A binder for this site has to cover a largely nonpolar patch without burying the polar groups scattered around it. The target, a YCII-related domain-containing protein from Leuconostoc, offers aliphatic side chains, a proline and several glycines, bordered by lysines, asparagines, threonines and a glutamate. Nonpolar surface generally rewards a close fit, whereas a polar group that gives up its water needs a new partner.

The target sequence is: MKFIEYATPNAGKIKQNDININEVVKQHVAYLEQKNAEGLLVFAGTTTDGAGGLIVYDVSDEATRDRVVQEDPLYLPEVIDIAIHPFETFEDITSR

The starting design, a 63-residue helical minibinder, is: QSLREQAEEAVREAAETDDLRVVFAKSWAVQLLTAALAEDPDMADVVREIRERMARIVEEKRQ

A model of the two together, with the target as the first chain:
């Protein structure tokens, strides 16, 4: 099952937290590399207008979806807001 | 370390590496930090300058 994770900055939490954003993002990229090695990452990227980051995962079940989102180092300090939606690629739709 | 200082550090670190994964991470860090800075309208020029510097580094490293 594929899903999207769209992450947007939470400016209030970023200002409020005594967190090194550089270190958290470094941990986040390492986390994505790990998920890619596990075969779970379809793609990841950021918008070029600074609006947010998009991650597409392909996981076996909803428990794995929840774990993958909740264990992300970028999610833990709550410096982002996330939106999660079920997802199908154009290829998924047209190859039925 | 202020949000501005963190953003400028991210720009500097991206410029100093050939590892595109690090460049990507620092670009994302700048987006988060500048989103917070941008809530102060007096920081608009600073935010624009930092974002433009990061965009130039990303383009240079792709080549």
């Amino acid at each position: 099952m594929k899903f999207i994770e769209y992450a947007t900055p939470n400016a209030g939490k970023i200002k409020q937290n005594d967190i090194n954003i550089n270190e958290v993002v470094k941990q986040h990229v390492a986390y994505l590399e790990q998920k890619n090695a596990e075969g779970l990452l379809v793609f990841a990227g950021t918008t070029t207008d600074g609006a947010g980051g998009l991650i597409v995962y392909d996981v076996s079940d909803e428990a794995t979806r929840d774990r993958v989102v909740q264990e992300d180092p970028l999610y833990l300090p709550e410096v982002i807001d996330i939106a999660i939606h079920p997802f199908e690629t154009f290829e998924d739709i047209t190859s039925r | 370390q202020s949000l501005r200082e963190q953003a400028e550090e991210a720009v500097r670190e991206a410029a100093e590496t050939d590892d595109l994964r690090v460049v990507f991470a620092k670009s994302w860090a700048v987006q988060l930090l500048t989103a917070a800075l941008a809530e102060d309208p007096d920081m608009a020029d600073v935010v624009r300058e930092i974002r433009e510097r990061m965009a130039r580094i990303v383009e240079e490293k792709r080549q």

None of this has been tested at the bench: the structures and all effects on binding are a model's predictions.

The binder lays helix 2 along the site, from Arg21, which pairs with target Glu33, to Glu39, which pairs with target Lys15. Helix 1 adds contacts through Leu3 and Gln6. Each round mutates the best design so far, called the reference, and is compared with it. All mutations are in the binder.

## Round 1: position 32

Binding after L32M is predicted to be about the same. Binder Leu32, in helix 2, rests against target Pro9 and Ile21. The longer, flexible methionine also reaches target Ile14, Leu74 and Val79, but binder Phe24 and Trp28 give up some of their contacts. One nonpolar chain seems able to stand in for another here, and the reference keeps leucine.

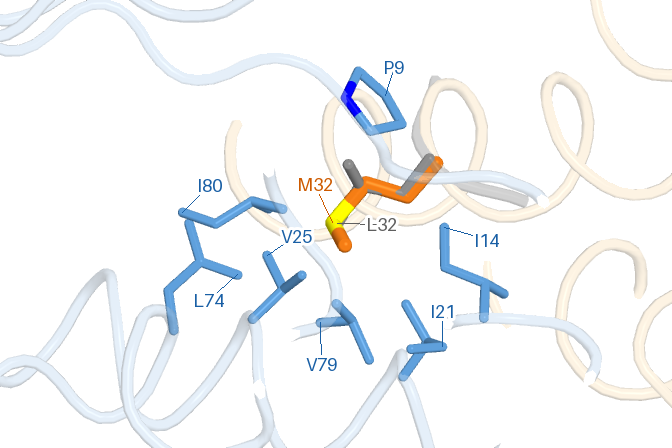
L32M near target Pro9, Ile14, Ile21, Leu74 and Val79, with the old side chain gray, the new one orange and target residues blue. In every panel, a dashed line is a polar contact in that particular model; the text goes by what most predictions agree on, which may be fewer bonds.

## Round 2: positions 26 and 52

For K26Y/E52D, the model expects binding to rise. The binder's Lys26, in helix 2, only grazes target Asn22. Tyrosine settles against Asn22 and the target's own Lys26, hydrogen bonding to the latter, and binder Ala25 gains contact with target Val25. Position 52, in helix 3, has no lasting target contact as either acid. The visible change is at 26, but this round cannot divide the credit. Both mutations enter the reference.

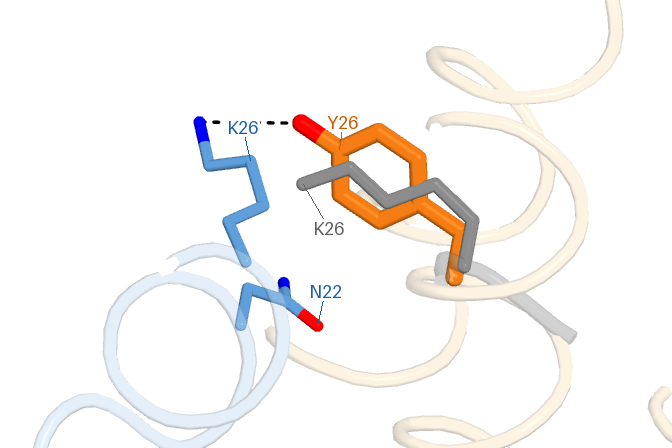
K26Y beside target Asn22 and Lys26.

## Round 3: positions 10 and 28

With A10H/W28F included, the binder is predicted to fall far short of the reference. Beforehand, binder Ala10 in helix 1 brushes target Asn22, and Trp28 in helix 2 lies against target Thr46, Gly52 and Gly53. Afterward, the model cannot place the binder with confidence, so there are no new contacts to interpret. Either mutation could be responsible, and neither is kept.

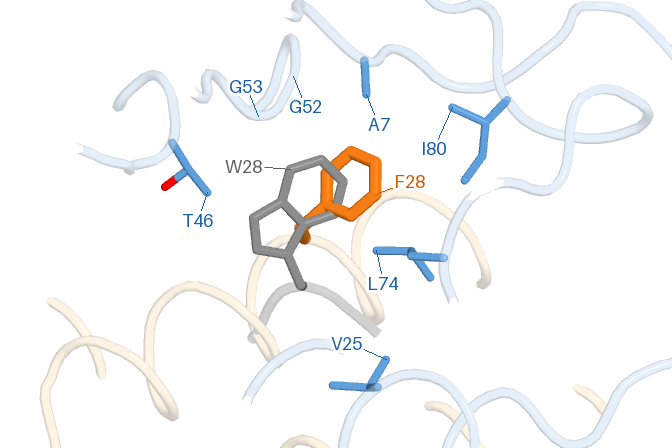
W28F with target Val25, Thr46, Gly52, Gly53 and Leu74.

## Round 4: positions 3 and 31

The predicted outcome of L3F/Q31F is a large loss of binding. Binder Leu3, in helix 1, touches target Ile14 and Lys15, while phenylalanine retains only Ile14. In helix 2, Gln31 skims the target around Thr47 and Gly50, and its replacement presses on Gly50. Binder Ala25 and Ala29 also lose contacts, which suggests that one or both rings disturb the seating of helix 2. The pair is dropped.

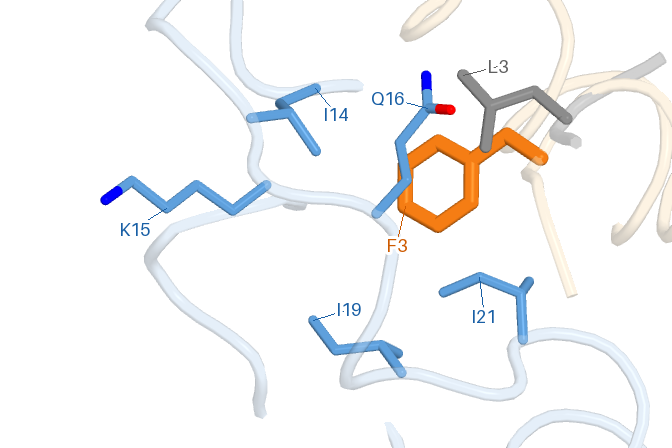
L3F near target Ile14, Lys15 and Ile21.

## Round 5: positions 10 and 36

Binding after A10L/A36M is computed to be much weaker. Binder Leu10 makes firmer contact with target Asn22 than alanine does. However, Ala36 in helix 2 nestles among target Ala11, Ile14 and Lys15, and methionine holds on to Ile14 alone. The binder shifts, and its Leu3 leaves Ile14 and Lys15. New hydrogen bonds from helix 1 to target Asn22 do not compensate. Crowding is plausible, though the two mutations cannot be separated here, and the reference stands.

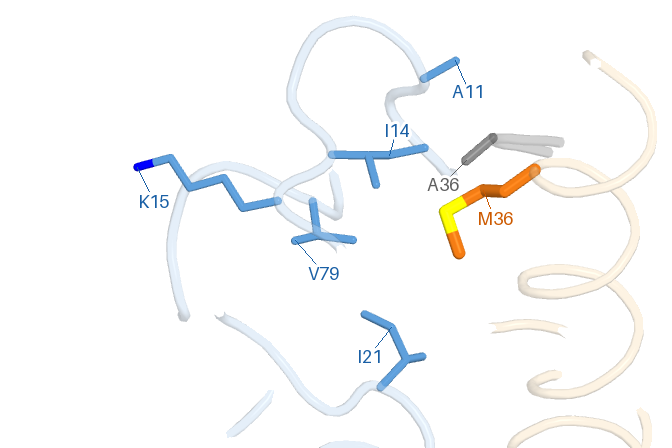
A36M among target Ala11, Ile14 and Lys15.

## Round 6: position 31

For Q31Y, the model expects binding to fall sharply. Like phenylalanine in round 4, tyrosine replaces the light touch of binder Gln31 with packing on target Gly50, and binder Ala25 again loses target Val25 and Val29. Binder Glu13 gains a salt bridge to target Lys26, but Asp19 comes close to the like-charged target Glu33. A ring at 31 is thus costly on its own, probably because it props the helix away from its seat. Glutamine stays.

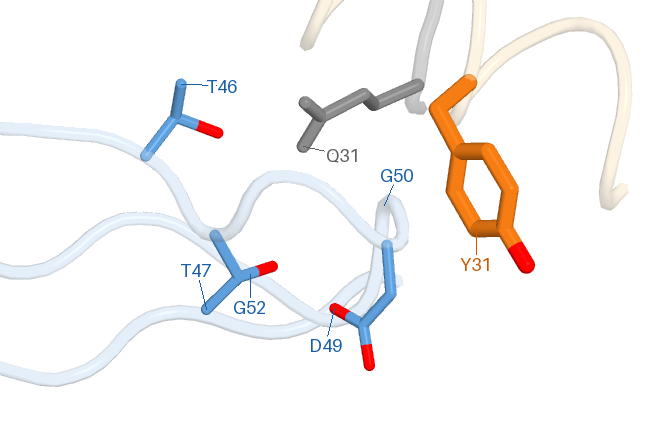
Q31Y beside target Thr46, Thr47, Asp49, Gly50 and Gly52.

## Round 7: position 27

Carrying S27R, the binder is predicted to outbind the reference. Binder Ser27, in helix 2, makes no consistent contact with the target. Arginine is long enough to hydrogen bond to target Thr46, and binder Gln31 gains a hydrogen bond to the backbone of target Thr47. Flexible polar side chains appear to suit this edge of the site. S27R is carried forward.

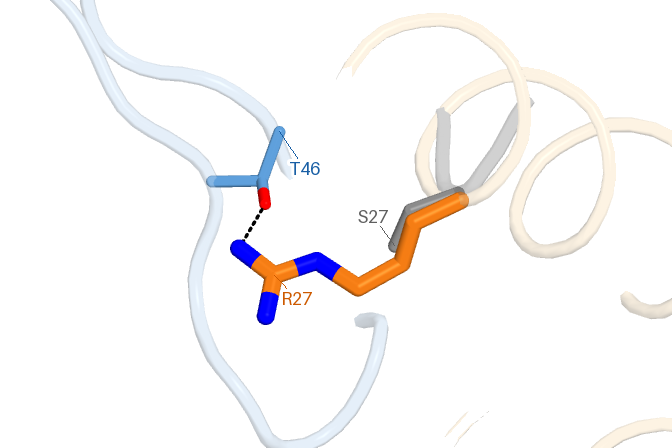
S27R and target Thr46.

## Round 8: position 28

The computed outcome of W28I is an improvement in binding. Binder Trp28 spreads over target Val25, Thr46, Gly52, Gly53 and Leu74, whereas isoleucine touches only Val25. Binder Leu32 gains target Ile14, but the hydrogen bonds from round 7 disappear. The contacts alone do not explain the gain. Perhaps a compact aliphatic side chain lets the helix sit more comfortably than a broad ring does. W28I joins the reference.

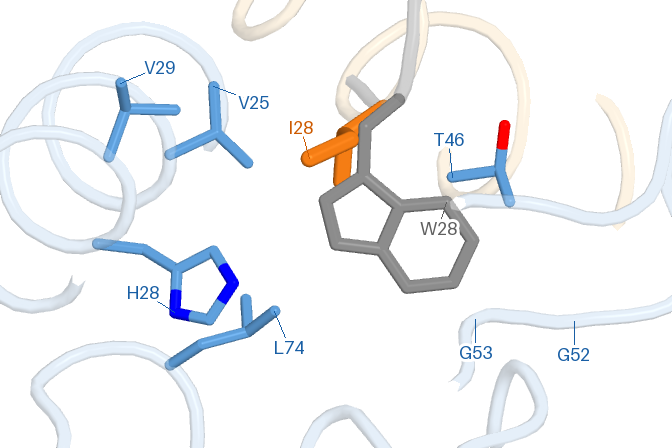
W28I with target Val25, Thr46, Gly52, Gly53 and Leu74.

## Round 9: positions 29 and 36

Binding after A29N/A36G is predicted to be far weaker. Binder Ala29, in helix 2, sits against target Asn22 and Val25. Asparagine keeps both and adds a hydrogen bond to Asn22. Glycine at 36, lacking alanine's methyl group, hardly reaches target Ala11, Ile14 and Lys15, and binder Leu3, Arg21 and Ala25 also lose packing. Both replacements favor a helix less than alanine does, so either could contribute. The pair is discarded.

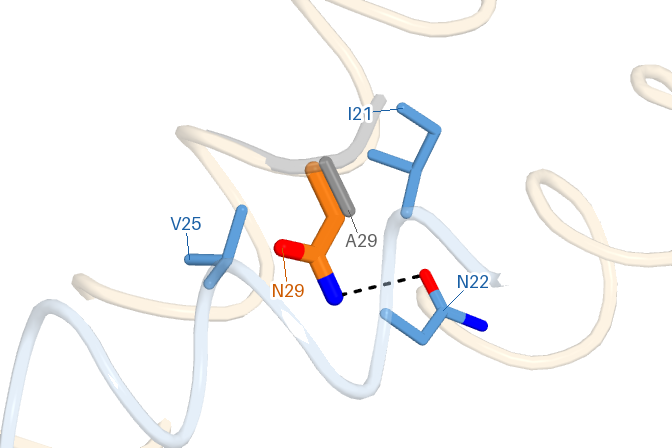
A29N beside target Ile21, Asn22 and Val25.

## Round 10: positions 16 and 57

For E16R/I57V, the model expects binding to hold roughly steady. Binder positions 16, in helix 1, and 57, in helix 3, have no lasting contact with the target before or after, which probably explains why a charge reversal and a trimmed side chain matter so little. Binder Gln6 loses its hydrogen bond to the backbone of target Ile21 at no evident cost. The reference is unchanged.

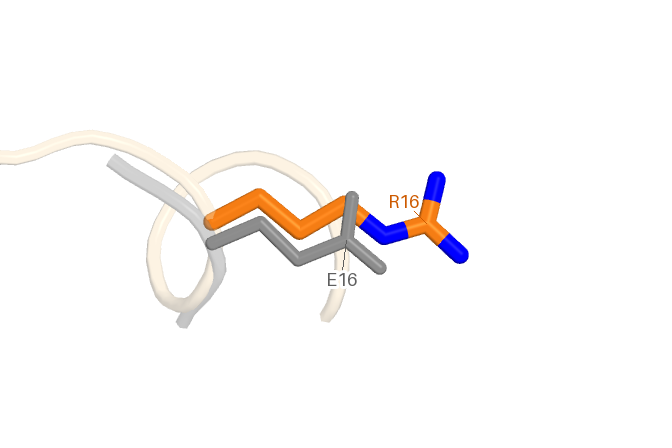
E16R, with no target residue near enough to be drawn.

## Round 11: position 39

As long as E39F is included, the binder is expected to underperform the reference. Binder Glu39, in helix 2, lies against target Ala11 and Lys15 and forms a salt bridge with the lysine. Phenylalanine keeps only Ala11. The likely cost is the lost pairing with Lys15, whose charge a nonpolar ring cannot balance. Glutamate is retained.

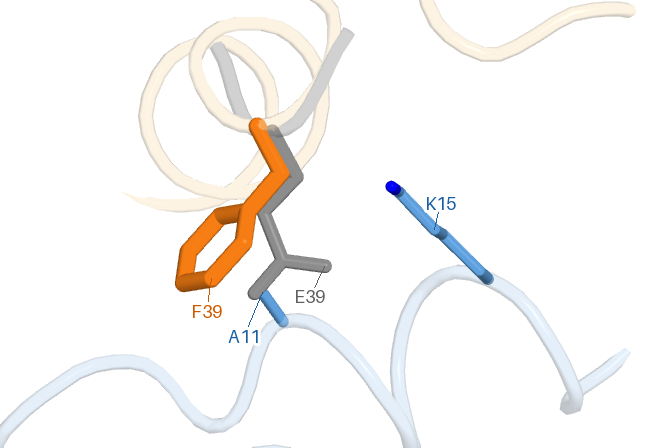
E39F next to target Ala11 and Lys15.

## Round 12: positions 29 and 32

The modelled outcome of A29S/L32F is a large drop in binding. Serine at binder position 29 hydrogen bonds to target Asn22 but gives up alanine's contact with Val25. Phenylalanine at 32 keeps target Pro9 and Ile14 while trading Ile21 for Ile80. Binder Leu3 and Glu39 both lose their packing on target Lys15. A polar group at 29 or a rigid ring at 32 could each spoil the fit, and neither is adopted.

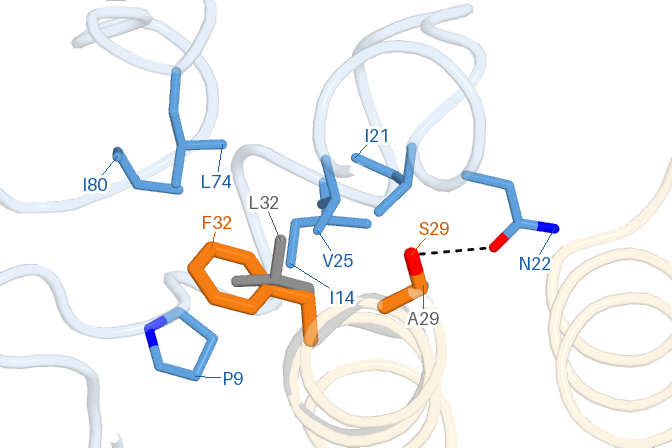
A29S/L32F with target Pro9, Ile14, Ile21, Asn22, Val25 and Ile80.

## Round 13: position 32

Binding after L32R is predicted to be much weaker. Binder Leu32 contacts target Pro9, Ile14 and Ile21, and arginine retains only Pro9. Binder Glu39 also stops packing against target Lys15. Since the similarly long methionine is tolerated in round 1, the problem is more likely charge than length: this nonpolar cluster offers little to replace the water around a guanidinium group. Leucine remains.

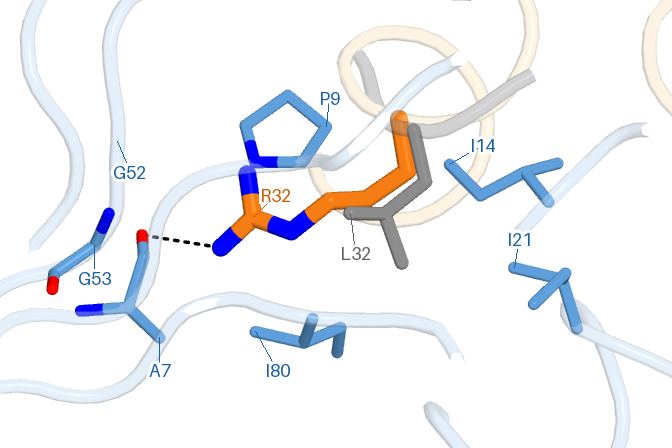
L32R among target Pro9, Ile14, Ile21 and Ile80.

## Round 14: position 25

For A25K, the model expects binding to fall. Lysine touches the same target residues as binder Ala25 in helix 2, namely Val25, Lys26 and Val29. However, binder Tyr26 loses its hold on target Lys26, and binder Arg21 no longer packs on target Glu33. A long cation beside two valines and another lysine may both crowd and repel, and the return of binder Arg27's hydrogen bond to target Thr46 does not offset the loss. Alanine stays.

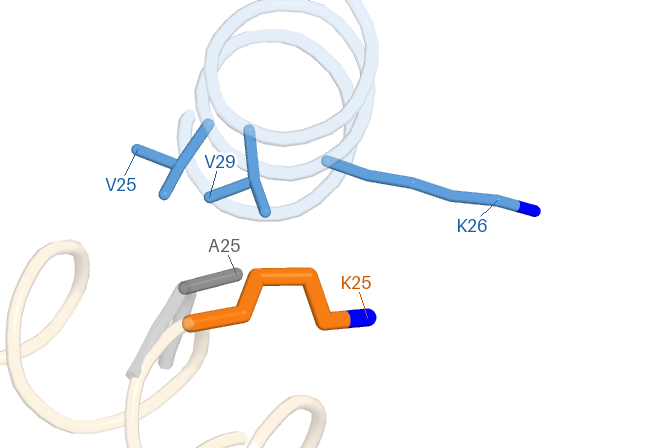
A25K against target Val25, Lys26 and Val29.

## Round 15: position 28

With I28L in place, the binder is predicted to track the reference closely. Leucine at binder position 28 meets target Val25 just as isoleucine does, and no other contact changes. The two isomers have the same size and nonpolar character, so the position of the branch seems unimportant. The reference keeps isoleucine.

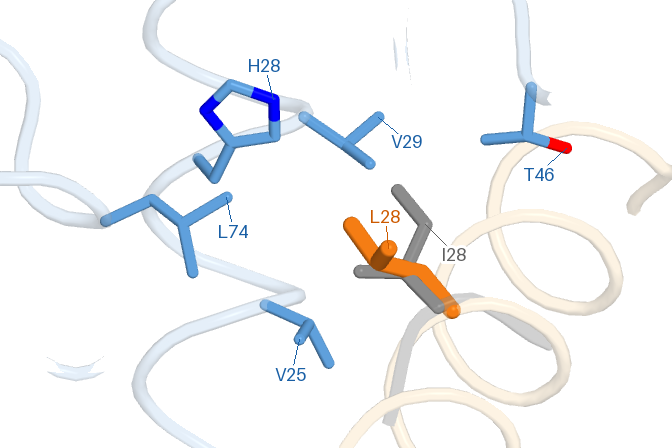
I28L near target Val25, His28, Val29, Thr46 and Leu74.

## Round 16: position 15

The predicted outcome of A15E is essentially no change in binding. Binder position 15, in helix 1, makes no sustained target contact as alanine or glutamate, so the added charge presumably has little to act on. Binder Phe24 picks up target Gly45 without apparent benefit, and the mutation is not kept.

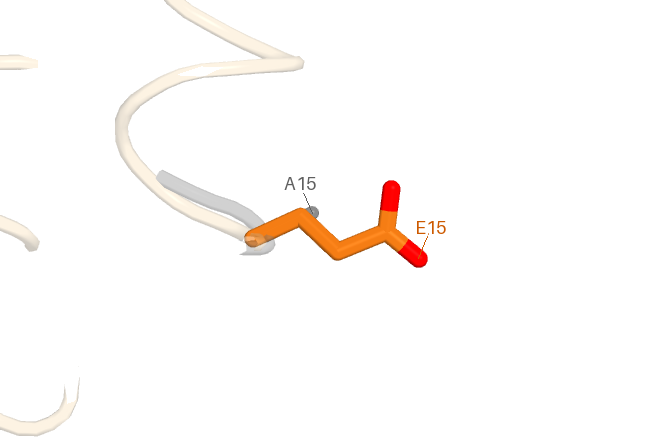
A15E, with no target residue within drawing range.

## Round 17: position 26

Binding after Y26A is computed to be about the same. Alanine gives up binder Tyr26's packing on target Asn22 and Lys26, along with its hydrogen bond. Binder Glu13 forms a salt bridge with target Lys26 instead, which may compensate. Tyrosine is therefore dispensable in this background, and the gain in round 2 might reflect removal of the binder's lysine from beside the target's, or even E52D. The reference keeps Tyr26.

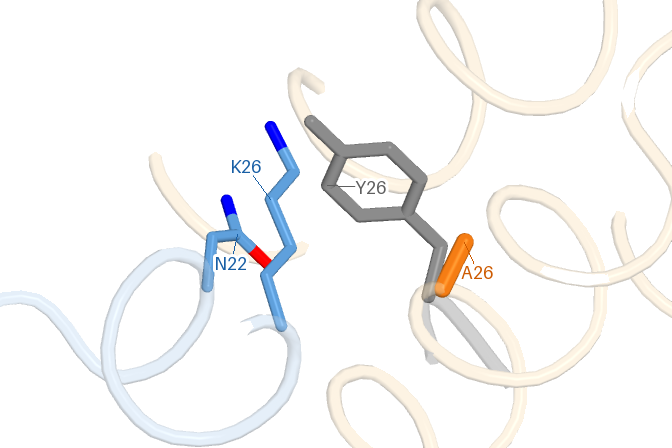
Y26A beside target Asn22 and Lys26.

## Round 18: position 36

For A36M, the model expects binding to fall steeply. As in round 5, methionine keeps target Ile14 but loses alanine's contacts with Ala11 and Lys15. Binder Leu3 comes away from target Ile14 and Lys15, and binder Leu32 from Ile14. With no second mutation present, A36M is enough to cause the damage, probably by wedging apart surfaces that meet closely over a methyl group. Ala36 is retained.

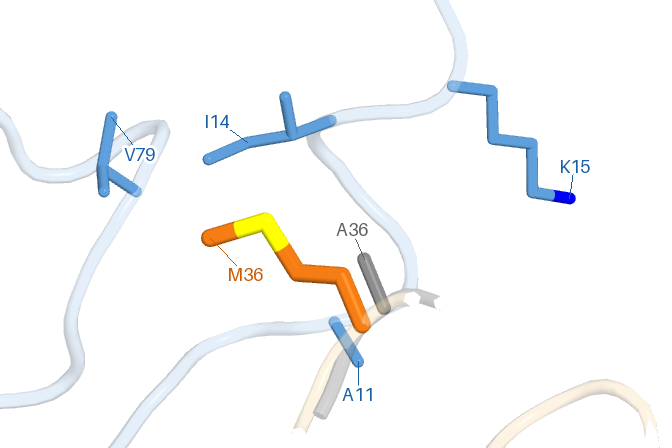
A36M with target Ala11, Ile14, Lys15 and Val79.

## Round 19: positions 28 and 57

As long as I28L/I57V is included, the binder is expected to stay about level with the reference. Binder Leu28 preserves isoleucine's contact with target Val25, and position 57 remains clear of the target. As in round 10, binder Gln6 loses its hydrogen bond to the backbone of target Ile21. Both mutations are conservative and have appeared in neutral rounds already, and neither is carried forward.

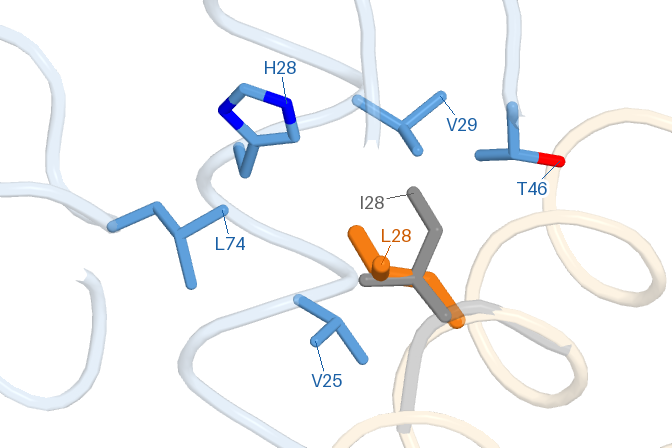
I28L alongside target Val25, His28, Val29, Thr46 and Leu74.

## The design and the site

The best design overall is the reference established in round 8, carrying K26Y/S27R/W28I/E52D. It is predicted to bind far better than the starting design, and its interface is modelled with confidence.

Its sequence is: QSLREQAEEAVREAAETDDLRVVFAYRIAVQLLTAALAEDPDMADVVREIRDRMARIVEEKRQ

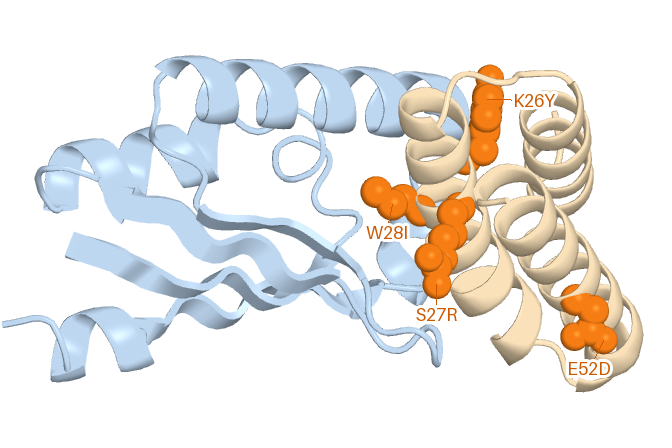
The final complex, with the target pale blue, the binder pale orange and side chains that differ from the start shown as orange spheres.

The predictions favor a closely seated helix 2 with a modestly sized, nonpolar face. Binder position 32 suits leucine or methionine against target Pro9, Ile14 and Ile21, and position 28 suits isoleucine or leucine against target Val25. Alanine is favored at binder position 36, by target Ala11, Ile14 and Lys15, and at 25, by target Val25 and Val29. It is also the safest choice at 29, although its replacements appear only in paired mutations. Binder Leu3, Gln6, Phe24, Leu33 and Ala35 complete the contact surface, but none is mutated alone.

Around this face, the predictions favor polar side chains: binder Glu39 opposite target Lys15, and glutamine rather than a ring at 31. Binder Arg21 pairs with target Glu33, though it is never varied. Arginine at 27 helps when introduced, even if its hydrogen bond is absent from the final model, and position 26 accepts tyrosine or alanine.

The changes to avoid, according to the model, are a long side chain at 36, a positive charge at 25 or 32, an aromatic ring at 31 and loss of the acid at 39. On this target, an added contact or hydrogen bond seems to be worth little if it disturbs the fit of the helix as a whole.